# Fitting a nanobody to a MerR family regulator

A surface that mixes exposed hydrophobic groups with charged side chains poses a chemical problem: a binder must cover the former without stripping water from the latter and leaving them unpaired. The target here, a MerR family transcriptional regulator from Actinomycetes, presents such a surface across its helices and loops.

Target sequence: MSFYSPGETAEKSGFSIDTLRYYEKIGLLSDIARNAAGRRVFTDDDLAWLHMLRCLRETGMPIAEMLRFSELLRGGEETFKERVELLEAHDRRVEEQIAVLKTQQEHIQWKIGYYRKLT

Starting nanobody sequence: EVQLVESGGGLVQPGGSLTLSCAASGFTFSLYQMAWYRQAPGKKRELVAFIKRDGSAKYMDSVKGRFTISRDNAKNSVYLQMNSLRAEDTAVYYCAARAEFGGLGSWGQGTLVTVSS

Modelled complex:
């Protein structure tokens, strides 16, 4: 139950199998375990990491920064401060994106109200 | 520096038992999951079992019901109790620390387990 095939992992994470292989090749996924038959097996922690990668990608983190973050995770406790700093910087960029989107949404809402009055 | 020292391997007959030990240093042991891997000649290193920080354990189907992983955070040690050993369990066994994903990139020399008549 806590081990997943590549196909199950693709279904649960929302990434294609080809994307999972690519992530392994470039180092976003590292040290993926293998079963006795030599096939890749993913753990619950691998799946949690893939959900984090989806969050980072969908909020616009560049792949180079995602790679840096994955390297920090492999560095153990020595890198905890750097992880926080990287995520705080990204959080500020996300906050800026939210503010822009909210301003644009207000303009759309005004236009909706304008047209509703004409109908 | 991360160091992992496996011990307790040896020659054992089919159906026998062994307990493997791994002494860890160079990191805050209680913050990491620990795992046992094994590698037979000509095969890729395979996951055997891992144990989370809270002591909950997970096992590959090939060893479930026969092997037990445990940890002692006070001694910075992880153990593998192997029962009902089979010829296909013959391998060099390694322990490793795991972060939130993947390993810390350090491996010990391993301990050889040979299951033979």
């Amino acid at each position: 139950m806590s081990f997943y095939s590549p196909g199950e992992t693709a279904e649960k994470s929302g990434f294609s199998i080809d994307t999972l292989r690519y992530y392994e090749k470039i180092g976003l996924l590292s040290d993926i375990a293998r079963n006795a038959a030599g096939r890749r097996v993913f753990t619950d922690d691998d799946l949690a990491w893939l959900h984090m990668l989806r969050c980072l990608r969908e909020t616009g983190m560049p792949i180079a920064e995602m790679l840096r973050f994955s390297e920090l995770l492999r560095g153990g406790e020595e890198t905890f401060k750097e992880r926080v700093e990287l995520l705080e910087a990204h959080d500020r960029r996300v906050e800026e994106q939210i503010a822009v989107l909210k301003t644009q949404q207000e303009h759309i809402q005004w236009k909706i109200g304008y047209y509703r009055k004409l109908t | 520096e991360v160091q992992l020292v496996e011990s307790g391997g040896g020659l054992v007959q089919p159906g026998g038992s062994l307990t493997l030990s791994c002494a860890a240093s160079g990191f805050t042991f209680s913050l990491y999951q620990m795992a046992w891997y094994r590698q037979a000649p000509g095969k890729k290193r395979e996951l055997v079992a891992f144990i989370k920080r809270d002591g909950s354990a997970k096992y590959m189907d090939s060893v479930k019901g026969r092997f037990t992983i445990s940890r002692d955070n006070a001694k910075n040690s992880v153990y593998l109790q192997m029962n009902s050993l089979r010829a296909e369990d013959t391998a060099v066994y390694y322990c490793a620390a795991r972060a939130e994903f993947g390993g810390l990139g350090s491996w010990g020399q391993g301990t050889l387990v040979t299951v033979s008549s």

Nothing here has been measured, and all structures and effects on binding are a model's predictions. Residues are numbered sequentially along each chain, without an antibody numbering scheme.

In the starting design, the nanobody's first binding loop, CDR1, meets target Glu77. CDR2 and the framework gather around target Phe3, while CDR3 reaches target Trp49 and Leu73. Each trial edits the best design so far, called the reference, and is compared with it.

## The base of CDR3 and the neighbouring loops

Trial 1 combines Y59A in CDR2 with R98Y in CDR3 and ranks far worse than the starting design. In the reference, binder Tyr59 only grazes target Phe3, and binder Arg98 lies at the edge of target Asp31 and Asp46. The variant cannot be placed reliably on the target. Removing a positive charge near these acids may be costly, but the two edits cannot be separated.

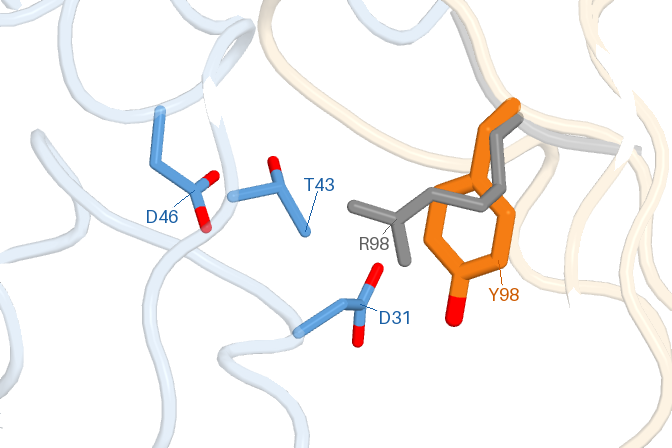
R98Y near target Asp31, Thr43 and Asp46, with the variant laid onto the reference pose, the old side chain gray, the new one orange and target residues blue. Dashes in these pictures mark polar contacts in a single prediction; only those that persist from model to model count as bonds in the text.

Trial 2 pairs T28M in CDR1 with R98K and comes out far behind in the prediction. Binder Thr28 hydrogen-bonds to target Glu77, and methionine lacks its hydroxyl. Lysine keeps the charge at position 98 but lacks arginine's broad guanidinium group. No dependable complex emerges, and either change could be responsible.

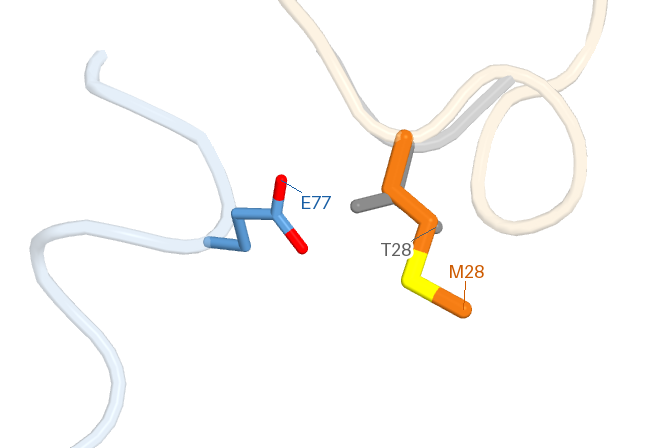
T28M beside target Glu77, with the variant laid onto the reference pose.

Trial 3, F101T in CDR3, ranks about level with the reference. Binder Phe101 rests against target Trp49, Ser70 and Leu73, and the smaller threonine still reaches the tryptophan and leucine. Those surviving contacts may suffice in this version of the loop. With no gain, phenylalanine stays.

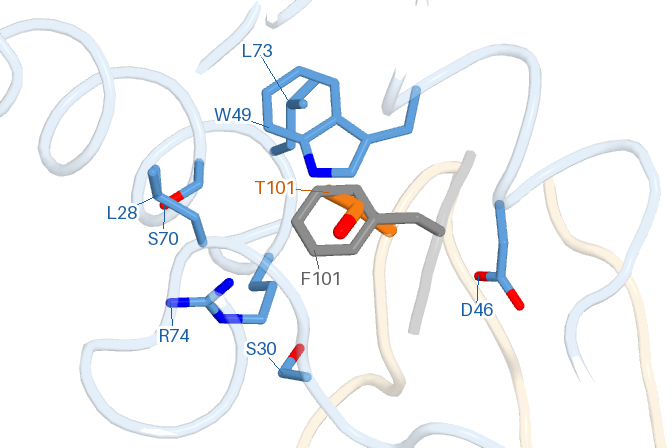
F101T among target residues including Trp49, Ser70 and Leu73.

Trial 4 makes R98Q alone, and the edit is predicted to be harmful. Glutamine is polar but neutral, and the variant's position on the target becomes uncertain. Binder Arg98's marginal contacts with target Asp31 and Asp46 hardly explain this, although longer-range attraction to these acids could contribute.

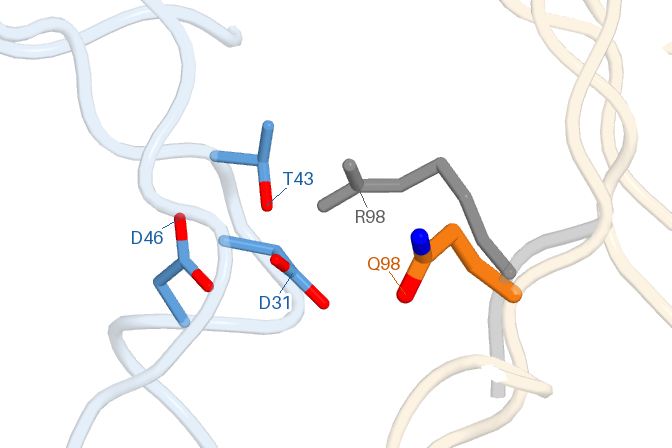
R98Q near target Asp31, Thr43 and Asp46, with the variant superposed on the reference pose.

## CDR3 beside target Leu73 and Phe80

Trial 5, A99S in CDR3, is predicted to be harmless but no improvement. Serine, like alanine, only brushes target Leu73, and binder Glu100 gains a contact with target Asp45. The added hydroxyl appears to find no useful partner, and the starting design remains the reference.

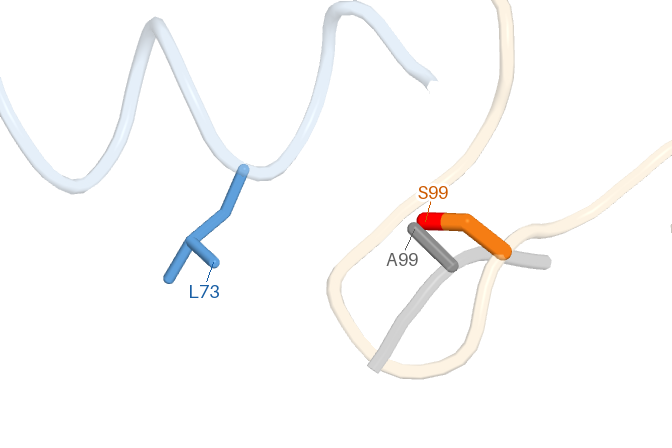
A99S beside target Leu73.

Trial 6, A99L, ranks better. Where alanine scarcely reaches target Leu73, leucine lies against target Gly76 and Phe80. A longer hydrocarbon side chain plausibly covers nonpolar surface that alanine and serine leave exposed. Binder Tyr32 also gains a hydrogen bond to target Glu77. A99L is carried forward.

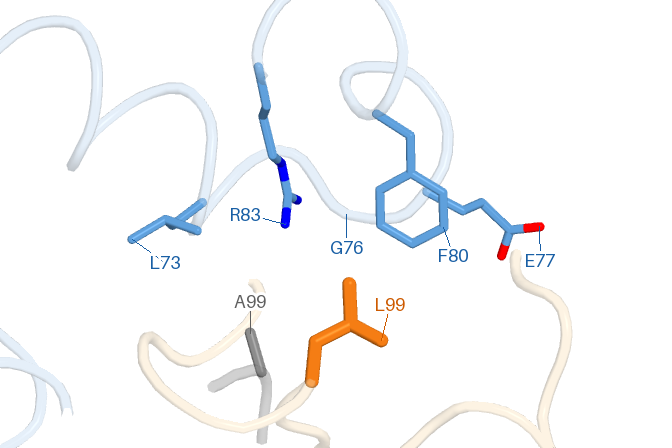
A99L with target Leu73, Gly76, Glu77, Phe80 and Arg83.

## The loops facing target Glu77, Asp31 and Phe3

Trial 7 joins L31I in CDR1 to R98E and ranks far worse. In the new reference, binder Leu31 leans on target Glu77, and binder Arg98 forms a salt bridge with target Asp46. The variant has no trustworthy placement. Glutamate would turn that attraction into repulsion, a likely cause, though isoleucine's different branching may also matter.

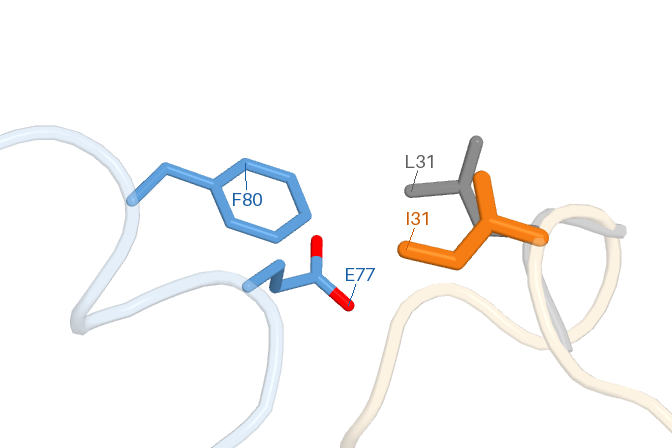
L31I near target Glu77 and Phe80, with the variant laid onto the reference pose.

Trial 8 makes E100R and L104Y, both in CDR3, and the pair is predicted to be very harmful. Beforehand, binder Glu100 only skims target Asp45, as binder Leu104 does target Arg74, Gly75 and Gly76. Afterwards, the model settles on no clear arrangement. Such light contacts do not reveal whether the charge reversal or the bulkier ring is at fault.

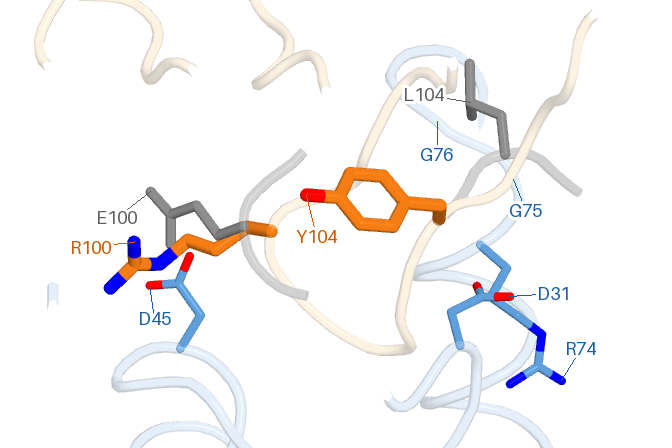
E100R and L104Y with target Asp31, Asp45, Arg74, Gly75 and Gly76, the variant superposed on the reference pose.

Trial 9, L31S, falls far behind in the prediction. Binder Leu31 sits against target Glu77, whereas the serine variant cannot be positioned with confidence. Glutamate has a hydrocarbon stem beneath its charge, so leucine may provide packing that a short polar side chain cannot.

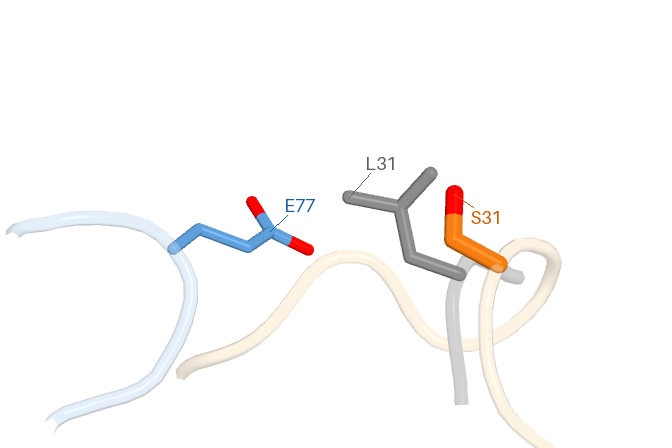
L31S beside target Glu77.

Trial 10, F50L in CDR2, leaves the ranking essentially unchanged. Binder Phe50 contacts target Met1 in this reference, while leucine contacts target Phe3, and binder Lys58 gains a salt bridge to target Asp44. One hydrophobic contact seems to substitute for another. The edit is not kept.

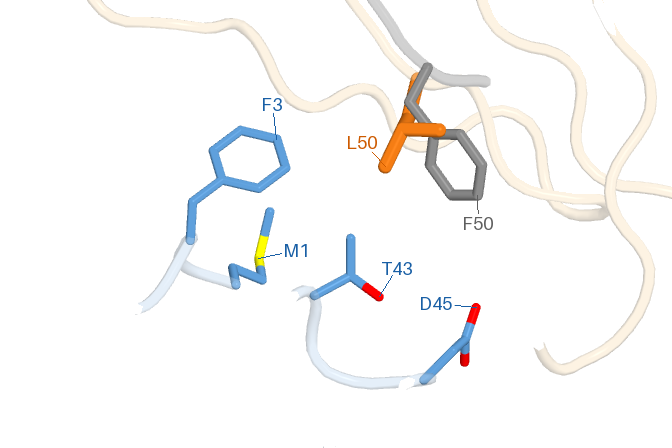
F50L with target Met1, Phe3, Thr43 and Asp45.

Trial 11 combines L99F and G103V in CDR3 and comes out about even. Binder Phe99 keeps leucine's contact with target Phe80 but not with Gly76. Binder Val103 preserves glycine's backbone hydrogen bond to target Asp31 and adds packing there, while binder Glu100 gains a salt bridge to target Arg83. The edits may each be neutral or may offset one another, and neither is retained.

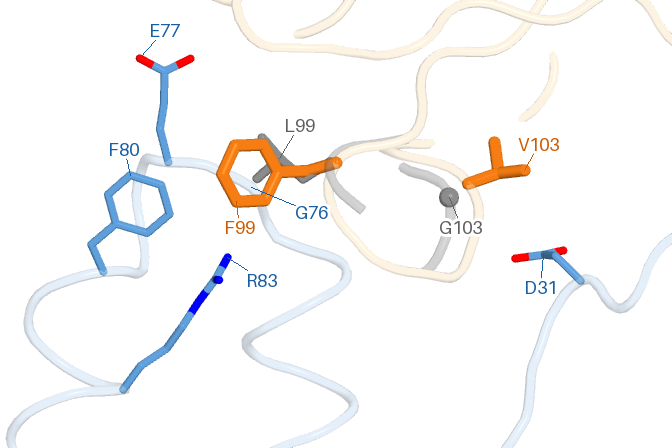
L99F and G103V with target Asp31, Gly76, Glu77, Phe80 and Arg83.

Trial 12, F27N with L31R in CDR1, ranks worse. Binder Phe27's faint contact with target Glu77 gives way to no stable contact. Binder Arg31 keeps leucine's packing against that glutamate and adds a salt bridge, but binder Thr28 and Tyr32 lose hydrogen bonds to it. An attractive charge pair apparently fails to repay the disturbance to the loop, which either edit could cause.

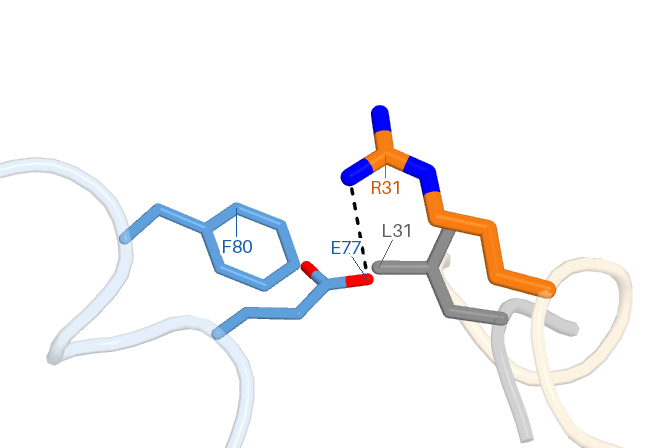
L31R with target Glu77 and Phe80.

## The target's Trp49 patch and its surroundings

Trial 13 pairs K52Y in CDR2 with G103L in CDR3 and comes out ahead in the prediction. Binder Tyr52 lies against target Met1, as lysine does, and adds a hydrogen bond to its backbone. Binder Leu103 exchanges glycine's hydrogen bond to target Asp31 for packing against target Trp49, Leu73 and Arg74.

The rest of CDR3 adjusts. Binder Arg98 forms a salt bridge with target Asp45, binder Leu99 trades target Phe80 for Arg74, and binder Glu100 meets target Leu73. In CDR1, Tyr32 loses a hydrogen bond to target Glu77. Fuller burial of the hydrophobic patch is a plausible benefit, but neither edit can claim the credit alone. Both enter the reference.

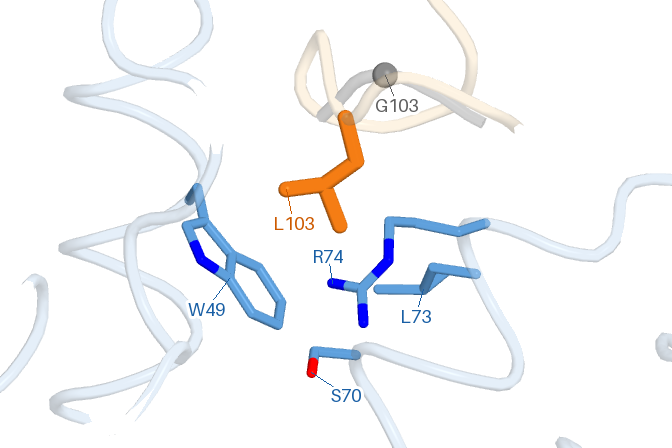
G103L with target Trp49, Ser70, Leu73 and Arg74, the old binder laid onto the new pose.

Trial 14, F101D with L104S, ranks far worse. Binder Phe101 now nestles among target Ala48, Trp49, Met52 and Leu73, and binder Leu104 rests on target Asp31. The variant yields no reliable complex. Burying a carboxylate among nonpolar groups should be expensive, although losing the leucine may add to the damage.

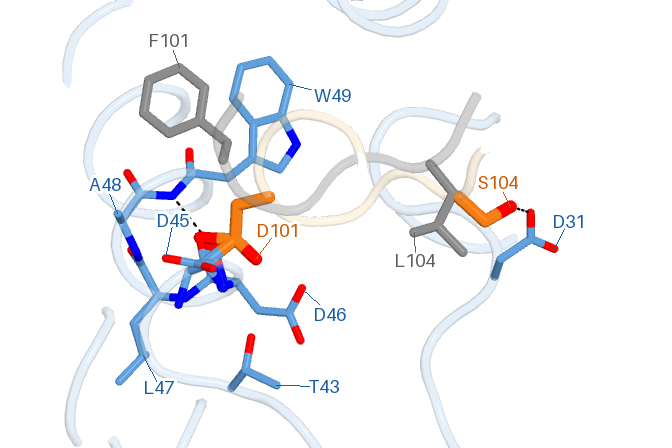
F101D and L104S with target residues including Asp31, Asp45, Ala48 and Trp49.

Trial 15, G105T in CDR3, is predicted to be helpful. Glycine hardly reaches target Arg74, whereas threonine supplies a side chain that rests against it. Binder Tyr32 regains its hydrogen bond to target Glu77, binder Tyr52 gains one to target Asp45, and binder Leu99 shifts from target Arg74 to Gly76. Threonine may both fill space and restrain the loop. G105T joins the reference.

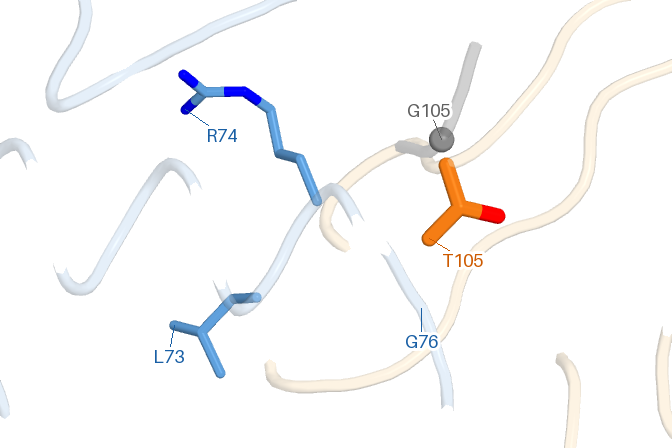
G105T with target Leu73, Arg74 and Gly76.

Trial 16, T105D, comes out behind in the prediction. Aspartate might be expected to pair with target Arg74, yet it makes only glancing contact where threonine packs. Binder Tyr52 and Arg98 lose their bonds to target Asp45, and binder Glu100 leaves target Leu73. New contacts, from binder Leu99 to target Glu77 and binder Leu103 to target Asp31, apparently do not compensate.

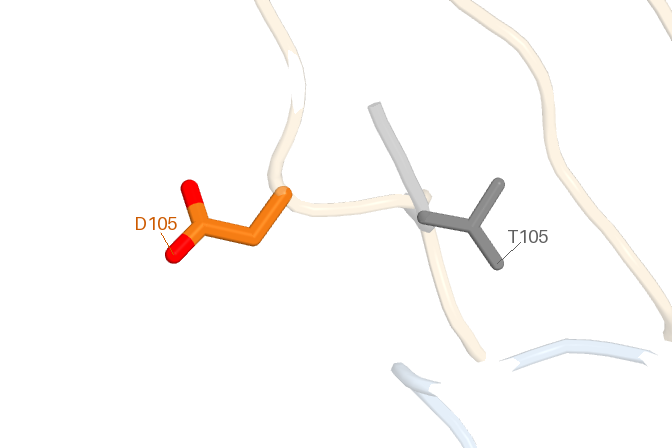
T105D with the old binder laid onto the new pose and no target residue close enough to be drawn.

Trial 17, F101L, ranks far worse. Leucine keeps phenylalanine's contacts with target Trp49 and Leu73 but misses Ala48 and Met52. Hydrogen bonds from binder Tyr32 to target Glu77 and binder Tyr52 to target Asp45 disappear, as does binder Glu100's packing. Size alone cannot explain this, because threonine is tolerated in trial 3. The ring probably matters more once the remodelled loop seats it against target Ala48 and Met52, so tolerance in one design need not transfer to another.

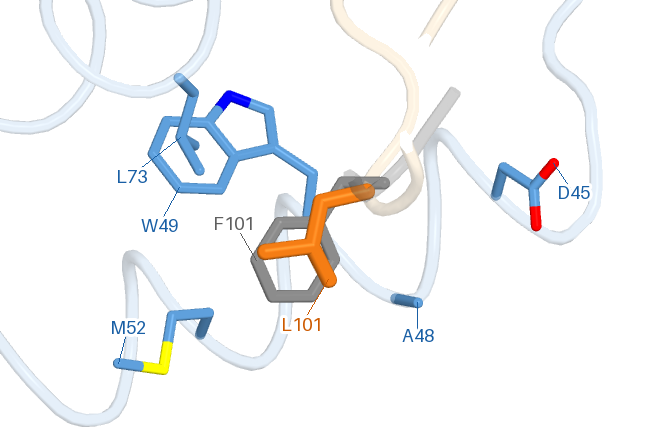
F101L with target Asp45, Ala48, Trp49, Met52 and Leu73.

Trial 18 combines Y32N in CDR1 with K58V in CDR2 and is predicted to be strongly harmful. Binder Tyr32 hydrogen-bonds to the backbone and side chain of target Glu77, while binder Lys58 lies along target Met1. The shorter replacements may fail to reach these partners, but the variant's placement is too uncertain to tell, and neither edit is tested alone.

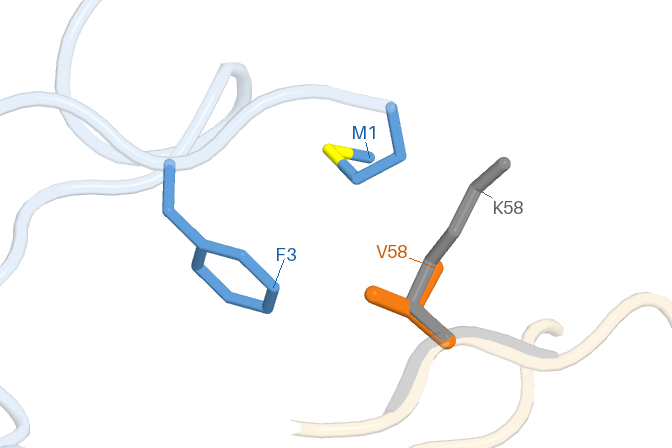
K58V near target Met1 and Phe3, with the variant laid onto the reference pose.

## The whole interface

The best design is the reference from trial 15, carrying K52Y, A99L, G103L and G105T. It ranks far better than the start, and its interface is predicted with moderate confidence.

Final sequence: EVQLVESGGGLVQPGGSLTLSCAASGFTFSLYQMAWYRQAPGKKRELVAFIYRDGSAKYMDSVKGRFTISRDNAKNSVYLQMNSLRAEDTAVYYCAARLEFGLLTSWGQGTLVTVSS

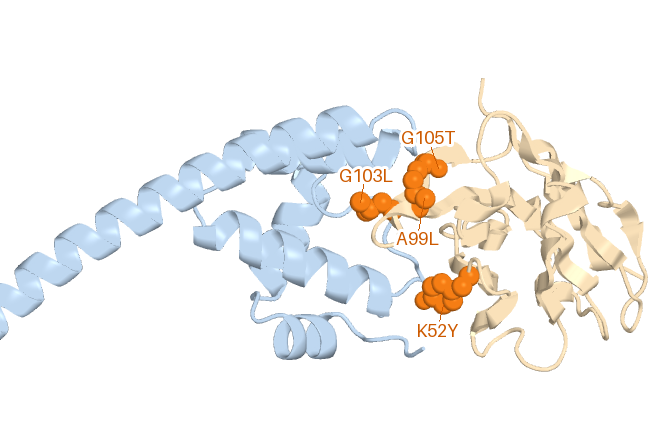
The whole final complex, with the target pale blue, the binder pale orange and the side chains changed by K52Y, A99L, G103L and G105T as orange spheres.

The predictions favor a CDR3 that covers the target's helices with uncharged, mostly hydrophobic side chains. Binder position 101 prefers its aromatic ring in the final loop, over target Ala48, Trp49, Met52 and Leu73, with binder Leu103 alongside. Binder position 99 favors a large hydrophobic group against target Phe80, and position 105 favors threonine over glycine or aspartate against target Arg74.

Around this core, they favor polar partners for the target's acids: binder Arg98, Gln33 and Tyr52 at target Asp45, and binder Thr28 and Tyr32 at target Glu77. The evidence for binder Tyr52 and Leu103 applies to them as a pair. Binder Leu47, Phe50 and Met60 cover target Phe3, although only position 50 is tested, and it tolerates leucine.

The predictions argue against replacing binder Arg98, shrinking Phe101 in the final loop, or making Leu31 small and polar, even though that leucine is not among the final design's main contacts. They also discourage adding a charge merely because its opposite lies nearby: the variants with binder Arg31 or Asp105 both lose existing hydrogen bonds and rank worse.